User: The target is a bacterial GFO/IDH/MocA-like oxidoreductase domain-containing protein.

Target sequence: MKMIQVSFGSAKQNDPSNRFFSMDLAGGALLDIGTYALSFARYFLSEKPTEVLSTAKRYETGVDEQSGILLRNEKDEMAVVSLTFRAKMPKRGIVAYENGYLTVEDFPRADRATVTFTNGESEEITAGDTASALQYEIRDMEKSIENGENAISGLTEDVVEIMTKVRSDWGIEFPFEK

Starting minibinder: PSLRELTEAKFVEYYSNQINDIDGIPKSDPLRPRLARHLMDLIAGAIKTGTPGARKEFEALYERARALL

In silico complex, binder last:
Amino acid sequence: MKMIQVSFGSAKQNDPSNRFFSMDLAGGALLDIGTYALSFARYFLSEKPTEVLSTAKRYETGVDEQSGILLRNEKDEMAVVSLTFRAKMPKRGIVAYENGYLTVEDFPRADRATVTFTNGESEEITAGDTASALQYEIRDMEKSIENGENAISGLTEDVVEIMTKVRSDWGIEFPFEK
Amino acid sequence: PSLRELTEAKFVEYYSNQINDIDGIPKSDPLRPRLARHLMDLIAGAIKTGTPGARKEFEALYERARALL
Repeated sequence: MKMIQVSFGSAKQNDPSNRFFSMDLAGGALLDIGTYALSFARYFLSEKPTEVLSTAKRYETGVDEQSGILLRNEKDEMAVVSLTFRAKMPKRGIVAYENGYLTVEDFPRADRATVTFTNGESEEITAGDTASALQYEIRDMEKSIENGENAISGLTEDVVEIMTKVRSDWGIEFPFEK
Repeated sequence: PSLRELTEAKFVEYYSNQINDIDGIPKSDPLRPRLARHLMDLIAGAIKTGTPGARKEFEALYERARALL
């Protein structure tokens, strides 16, 4: 595996009283939709990232309204995560290998994926469907999906660490955290 | 609550949503117990490493996921 791209953009009403933008209600894109996107990225990373870089734009209320997060592990696998409450973006994950890429639409409903090969051919696979493995490259991507089963026991902890770091880097602290 | 505790609360919500999605899969579909077992493994990891308050919530979610089998 080489690269992961994950996007989640949900255009919320531009109203400071909206719960999605409320500091008192723990608002912001990271906590609300970032949990899903970071969980997707961590699922396909073979090990936890050791490099976490990010930037965020704050809404007038002080919560993060959008952000970009870059992850890299010691195996040089990388993930790019895009989050926003100010625009619609496809809820999509892409996992890139040397010979093709996996596309997952509408995560976390990850019961289906599309594999696209470097020759432009594509195939739909279902989670746990071993009968759809037609090529060596598909089989390696299916193993990556299945191997996530064995690595997922630490996924929550690793995502908690990532979210804690980026919130600390952004300086976002809710009133009830004081 | 700490930054960690807030993040864990979002994971409680995340797993609850996945339980509801799996509950929508017909009981006769072999995908249902497979996804439930995957979710149970995720939640078991969260129980092991969770803060005391979050651990209680994750334990309840584990039993909800197990009920989907």

Advisor: All structures and binding changes here are computed predictions, not measurements.

User: Would swapping the starting binder for the L6M, T7F, N17Y mutant improve predicted binding?

Advisor: No, it's a lateral change. All three replacements sit in the binder's first helix. Neither design can be placed reliably on the target, so contacts offer no explanation, and the start remains the running best.

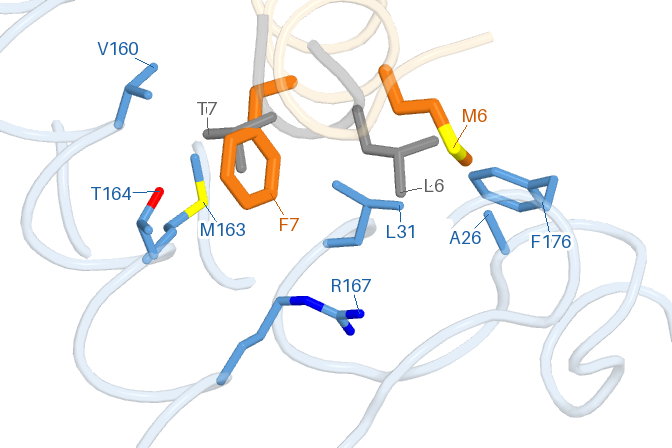
T7F and L6M near target Leu31, Val160 and Met163, with old side chains gray, new ones orange and target residues blue. These views use one predicted model apiece and draw its polar contacts as dashes; the text follows the consensus of the predictions, so the two can differ.

User: Is predicted binding diminished in the S2R, L3I, Y15I mutant?

Advisor: Yes, diminished. These replacements alter the binder's opening loop and first helix, but its placement stays uncertain, so the cause is unclear.

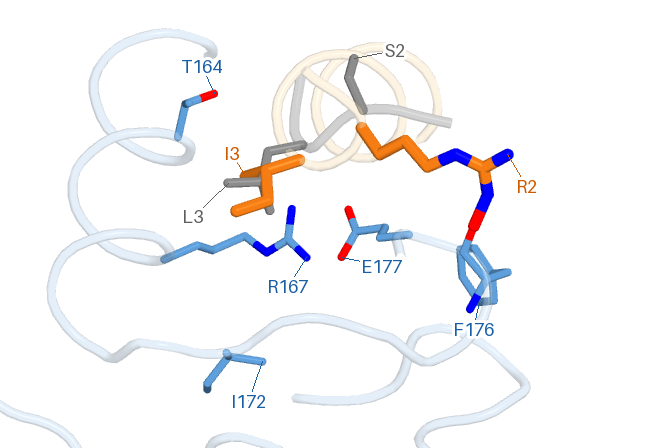
L3I and S2R near target Thr164, Arg167 and Phe176.

User: How does the L3Y, Y14I, G45D mutant stack up against the running best?

Advisor: Far ahead in predicted binding, and it now has a defined pose. In the binder's first helix, Tyr3 lies against target Met163, Thr164, Arg167 and Phe174, a surface that plausibly suits a broad ring, while Ile14 meets target Tyr36. In its second helix, Asp45 hydrogen-bonds to target Ser153 and the Gly154 backbone. No single replacement can take the credit, and all three carry forward.

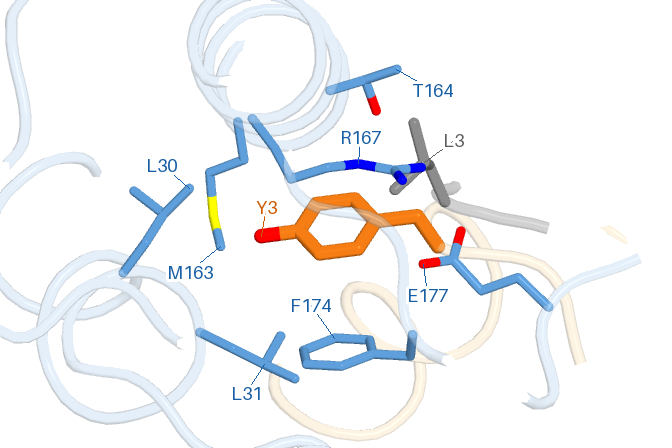
L3Y near target Met163, Thr164, Arg167 and Phe174.

User: Tell me whether the L31Y, L35M, T49K mutant gains or loses affinity.

Advisor: Neither; predicted affinity is about the same, so the running best stays. Along the binder's second helix, position 31 trades target Ala133 for Glu137, position 35 keeps target Ala133 and Tyr136, and position 49 keeps target Glu157. Despite its opposite charge, the new lysine makes no salt bridge there.

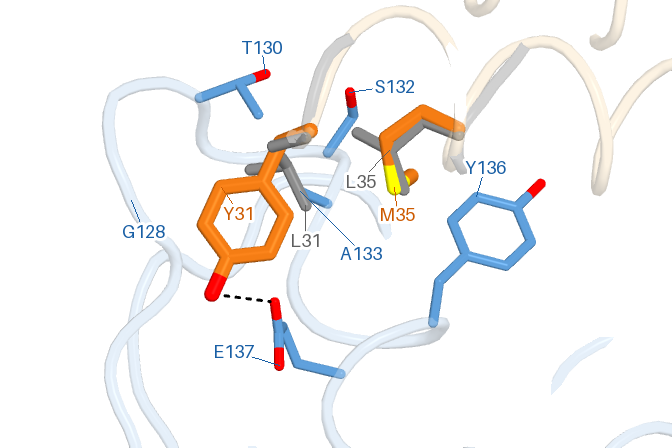
L31Y and L35M near target Ala133, Tyr136 and Glu137.

User: Would switching to the L6Q, I14R, L31F mutant improve binding?

Advisor: No, it's a large predicted setback. Binder Leu6 nestles among target Ala26, Leu31, Phe174 and Phe176, but the mutant sits differently. Its Gln6 hydrogen-bonds to target Thr130, its Arg14 pairs with target Glu121, and its Phe31 finds no lasting partner. Putting polar groups at two hydrophobic contacts probably disfavors the earlier pose.

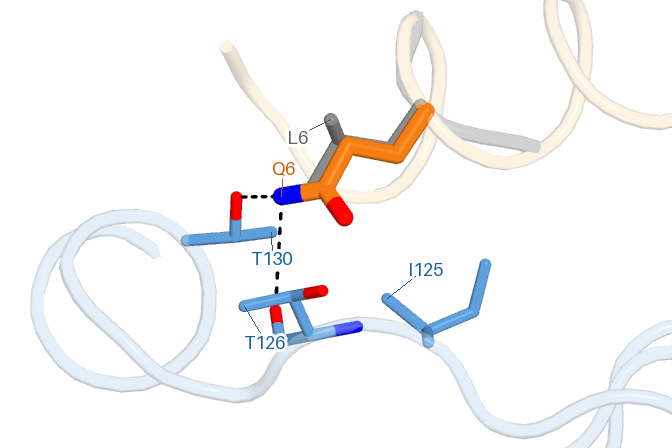
L6Q near target Ile125 and Thr130, with the old binder laid onto the new pose.

User: Is binding diminished in the P1G, I14Y mutant?

Advisor: Yes, it is predicted to weaken. Binder Pro1 rests on target Phe176, which glycine only grazes. Binder Tyr14 reaches beyond target Tyr36 to Ser39 and Pro108, but binder Lys10 loses its packing against target Asp32 and Tyr36. Either replacement could be responsible.

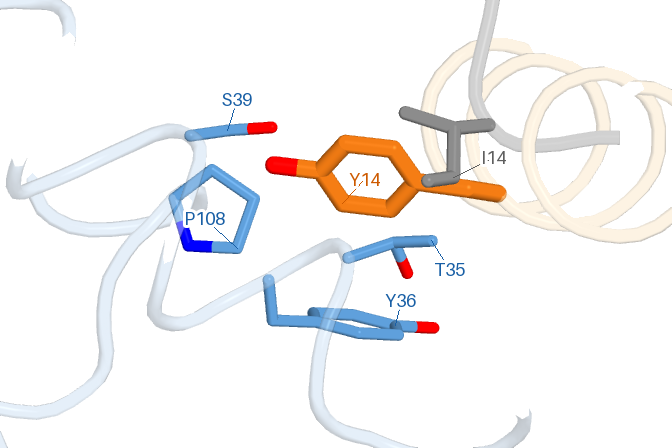
I14Y near target Tyr36, Ser39 and Pro108.

User: How does the D41L, D45N mutant compare with the running best?

Advisor: Behind it in modelled binding. Binder Leu41 meets target Ile152 more fully than aspartate does, but binder Asn45 lacks the hydrogen bonds to target Ser153 and Gly154. Binder Arg34 also loses its salt bridge to target Glu137. These polar losses may outweigh the added packing.

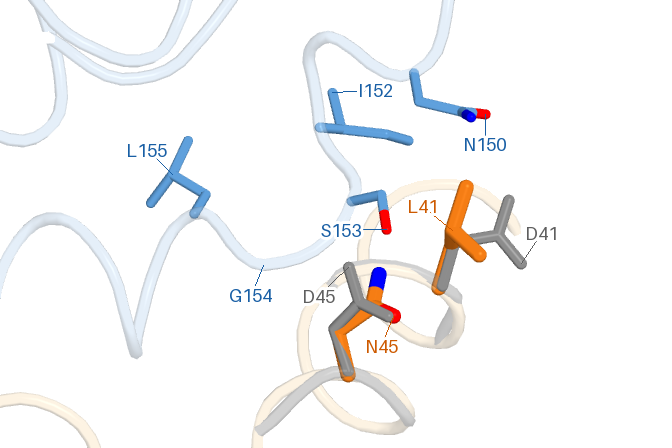
D45N and D41L near target Ile152, Ser153 and Gly154.

User: Does the I14Y, R34K mutant gain or lose affinity?

Advisor: Neither; computed affinity holds about steady. Binder Tyr14 again adds target Ser39 and Pro108, while binder Lys34 keeps the salt bridge to target Asp140 but not Glu137. Tyrosine thus seems tolerable here, hinting that P1G contributes to the earlier loss.

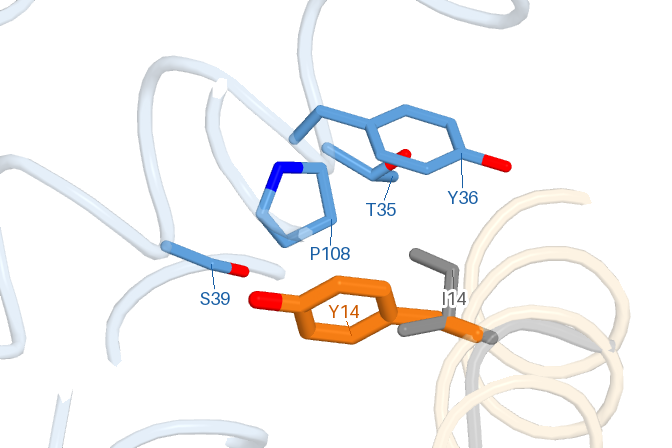
I14Y beside target Thr35, Tyr36, Ser39 and Pro108.

User: Would swapping the running best for the Q18T, A46Y mutant help?

Advisor: Yes, binding is predicted to improve, and both replacements carry forward. In the binder's second helix, Ala46 touches only target Thr156, whereas Tyr46 also covers Glu157. Binder position 18 gives up a glancing contact with target Ser132 and Tyr136. The ring's greater reach is the likelier cause, though it isn't isolated here.

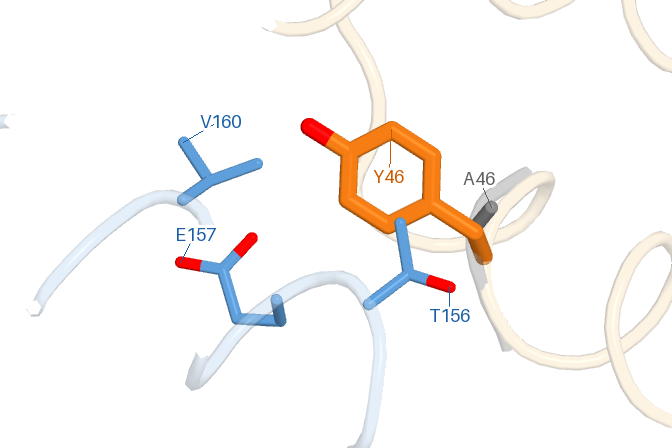
A46Y near target Thr156, Glu157 and Val160.

User: Is binding diminished in the P1M, I14Y, Y46A mutant?

Advisor: Yes, the predicted drop is large. Binder Ala46 cannot reach target Glu157, and binder Lys10 loses packing and a hydrogen bond with target Asp32. New contacts, from binder Met1 to the target Phe176 backbone and from binder Tyr14 to target Pro108, don't compensate. Removing the ring at 46 probably contributes.

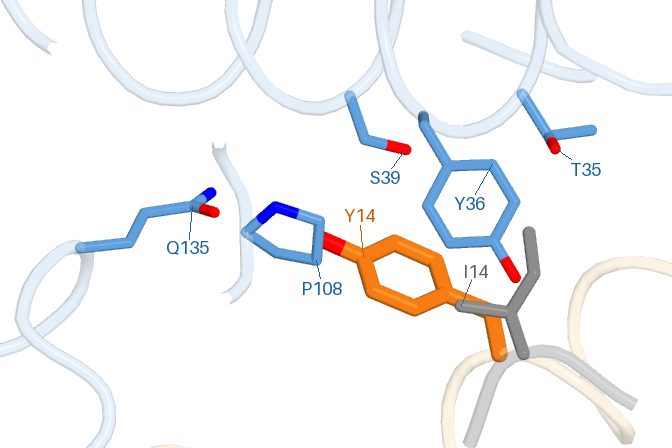
I14Y near target Tyr36, Pro108 and Gln135.

User: How does the T18Q, D45G mutant stack up?

Advisor: Ahead in predicted binding, so it becomes the running best. Binder Gln18 only brushes target Ser132, and binder Gly45 skims target Ser153, giving up the hydrogen bond to Gly154. Binder Thr49 gains contact with target Glu157, but the contacts don't clearly explain the improvement.

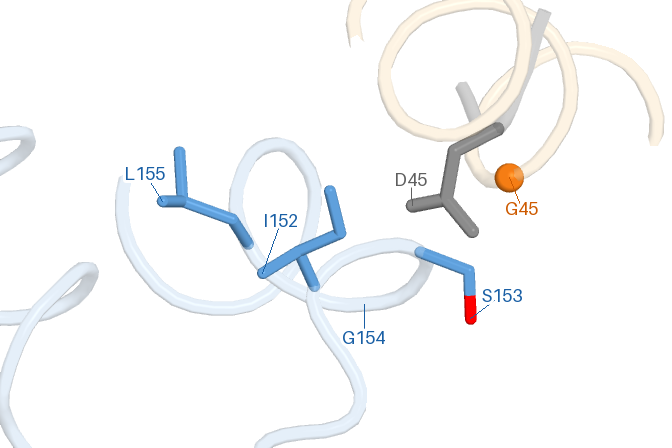
D45G near target Ile152, Ser153 and Gly154.

User: Tell me whether the L35Y mutant gains or loses affinity.

Advisor: Neither; expected affinity is essentially unchanged, so leucine stays. Binder Tyr35 keeps target Ala133 and Tyr136 and adds a hydrogen bond to Glu137. That bond may merely replace ones made with water.

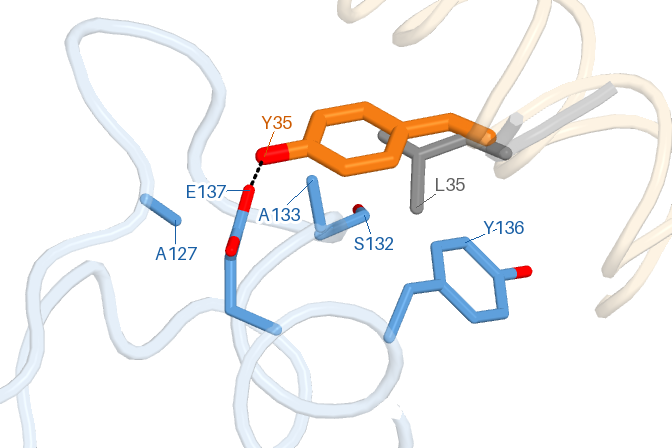
L35Y near target Ala133, Tyr136 and Glu137.

User: Would adopting the Y46D mutant improve binding?

Advisor: No, it's a large predicted setback. Binder Tyr46 spans target Thr156, Glu157 and Val160. Aspartate hydrogen-bonds to target Leu155 and Thr156 but abandons Glu157 and Val160. Binder Phe11 also loses target Val160, and binder Tyr15 its hydrogen bond to target Thr156. This lone replacement suggests that a short, charged group cannot stand in for the ring's packing.

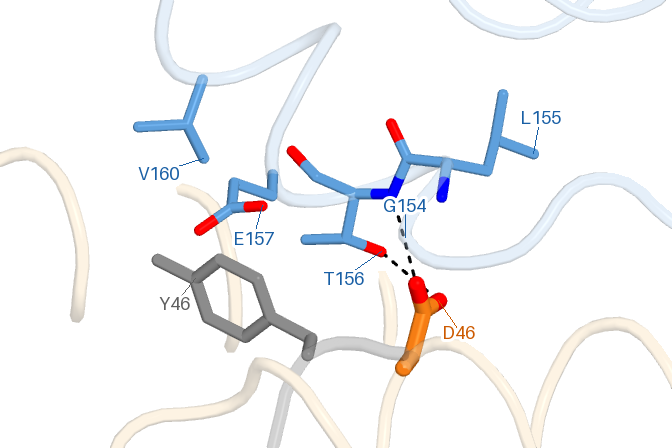
Y46D near target Leu155, Thr156, Glu157 and Val160.

User: Is binding diminished in the R34W, Y46L mutant?

Advisor: Yes, sharply, according to the prediction. Binder Trp34 has no stable partner, whereas arginine pairs with target Asp140. Binder Leu46 retains target Thr156 and Glu157 but misses Val160. Either loss could matter.

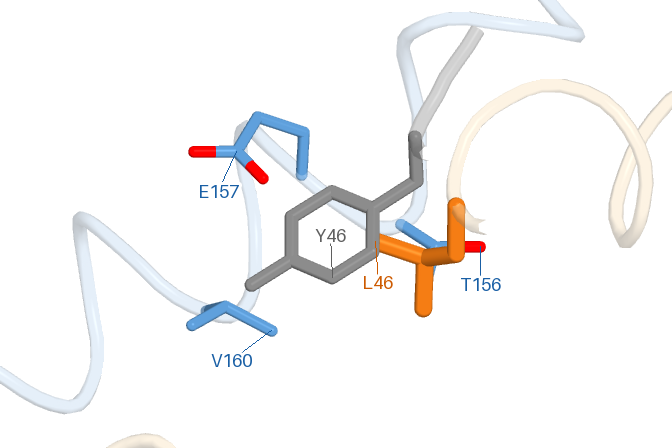
Y46L near target Thr156, Glu157 and Val160.

User: Where does the R34E, L35Y mutant stand against the running best?

Advisor: Roughly level in predicted binding, so neither replacement is kept. Binder Glu34 loses the salt bridge to target Asp140, and binder Tyr35 leaves target Ala133 and Tyr136, just grazing Ala127. The bridge looks dispensable, which points toward Y46L in the previous mutant, although tryptophan may carry its own cost.

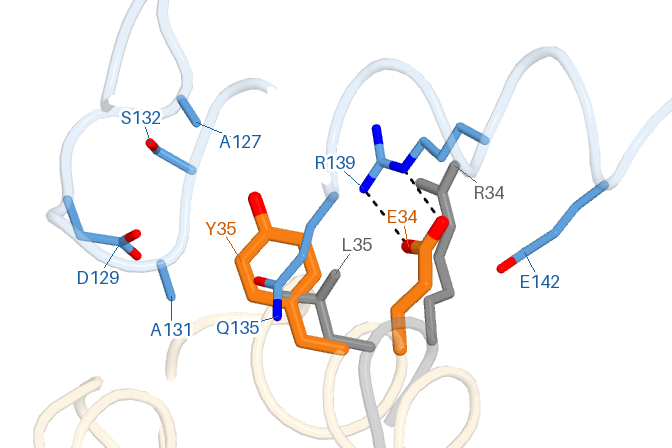
L35Y and R34E near target Ala127, Ser132 and Arg139.

User: Does the T7V mutant gain or lose affinity?

Advisor: It gains predicted affinity and becomes the running best. In the binder's first helix, Val7 sits against target Val160 and Met163, just as threonine does. Exchanging a hydroxyl for a methyl preserves the branched shape and probably suits these nonpolar neighbors better.

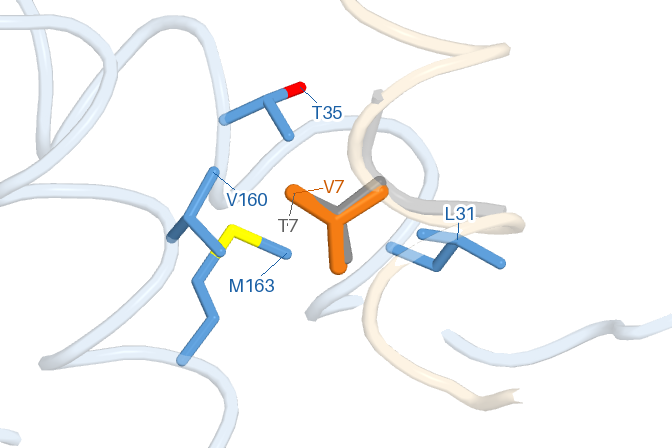
T7V near target Val160 and Met163.

User: Which design is best overall, and what does this target want?

Advisor: The best carries L3Y, T7V, Y14I and A46Y. It is predicted to bind far better than the start, with a confidently modelled interface.

Final sequence: PSYRELVEAKFVEIYSNQINDIDGIPKSDPLRPRLARHLMDLIAGYIKTGTPGARKEFEALYERARALL

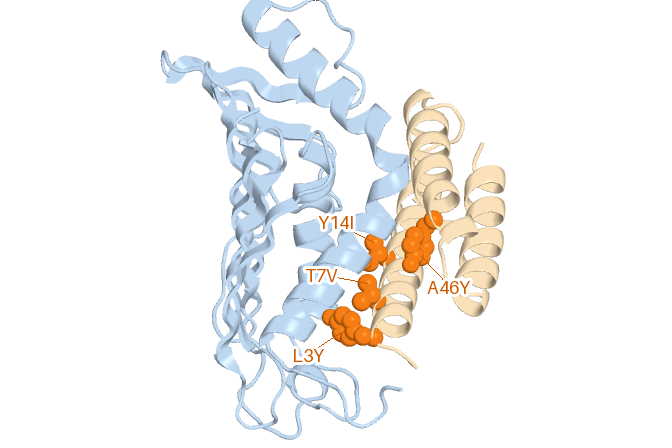
The final complex, with the target pale blue, the binder pale orange and side chains that differ from the start as orange spheres.

The predictions favor a largely hydrophobic face on the binder's first helix: aromatic Tyr3 against target Met163 and Phe174, Leu6 among target Leu31, Phe174 and Phe176, Val7 and Phe11 against target Val160, and Ile14 against target Tyr36. Polar links accompany it, from binder Lys10, Tyr15 and Asp21 to target Asp32, Thr156 and Arg109, respectively, though their individual worth is untested.

On the binder's second helix, they favor tyrosine at 46, long enough to cover target Thr156, Glu157 and Val160. Glycine suffices at binder position 45, and positions 31, 34 and 35 tolerate several replacements without benefit. The predictions argue against shrinking or charging binder residue 46, making positions 6 and 14 strongly polar together, and trading hydrophobic packing for extra hydrogen bonds.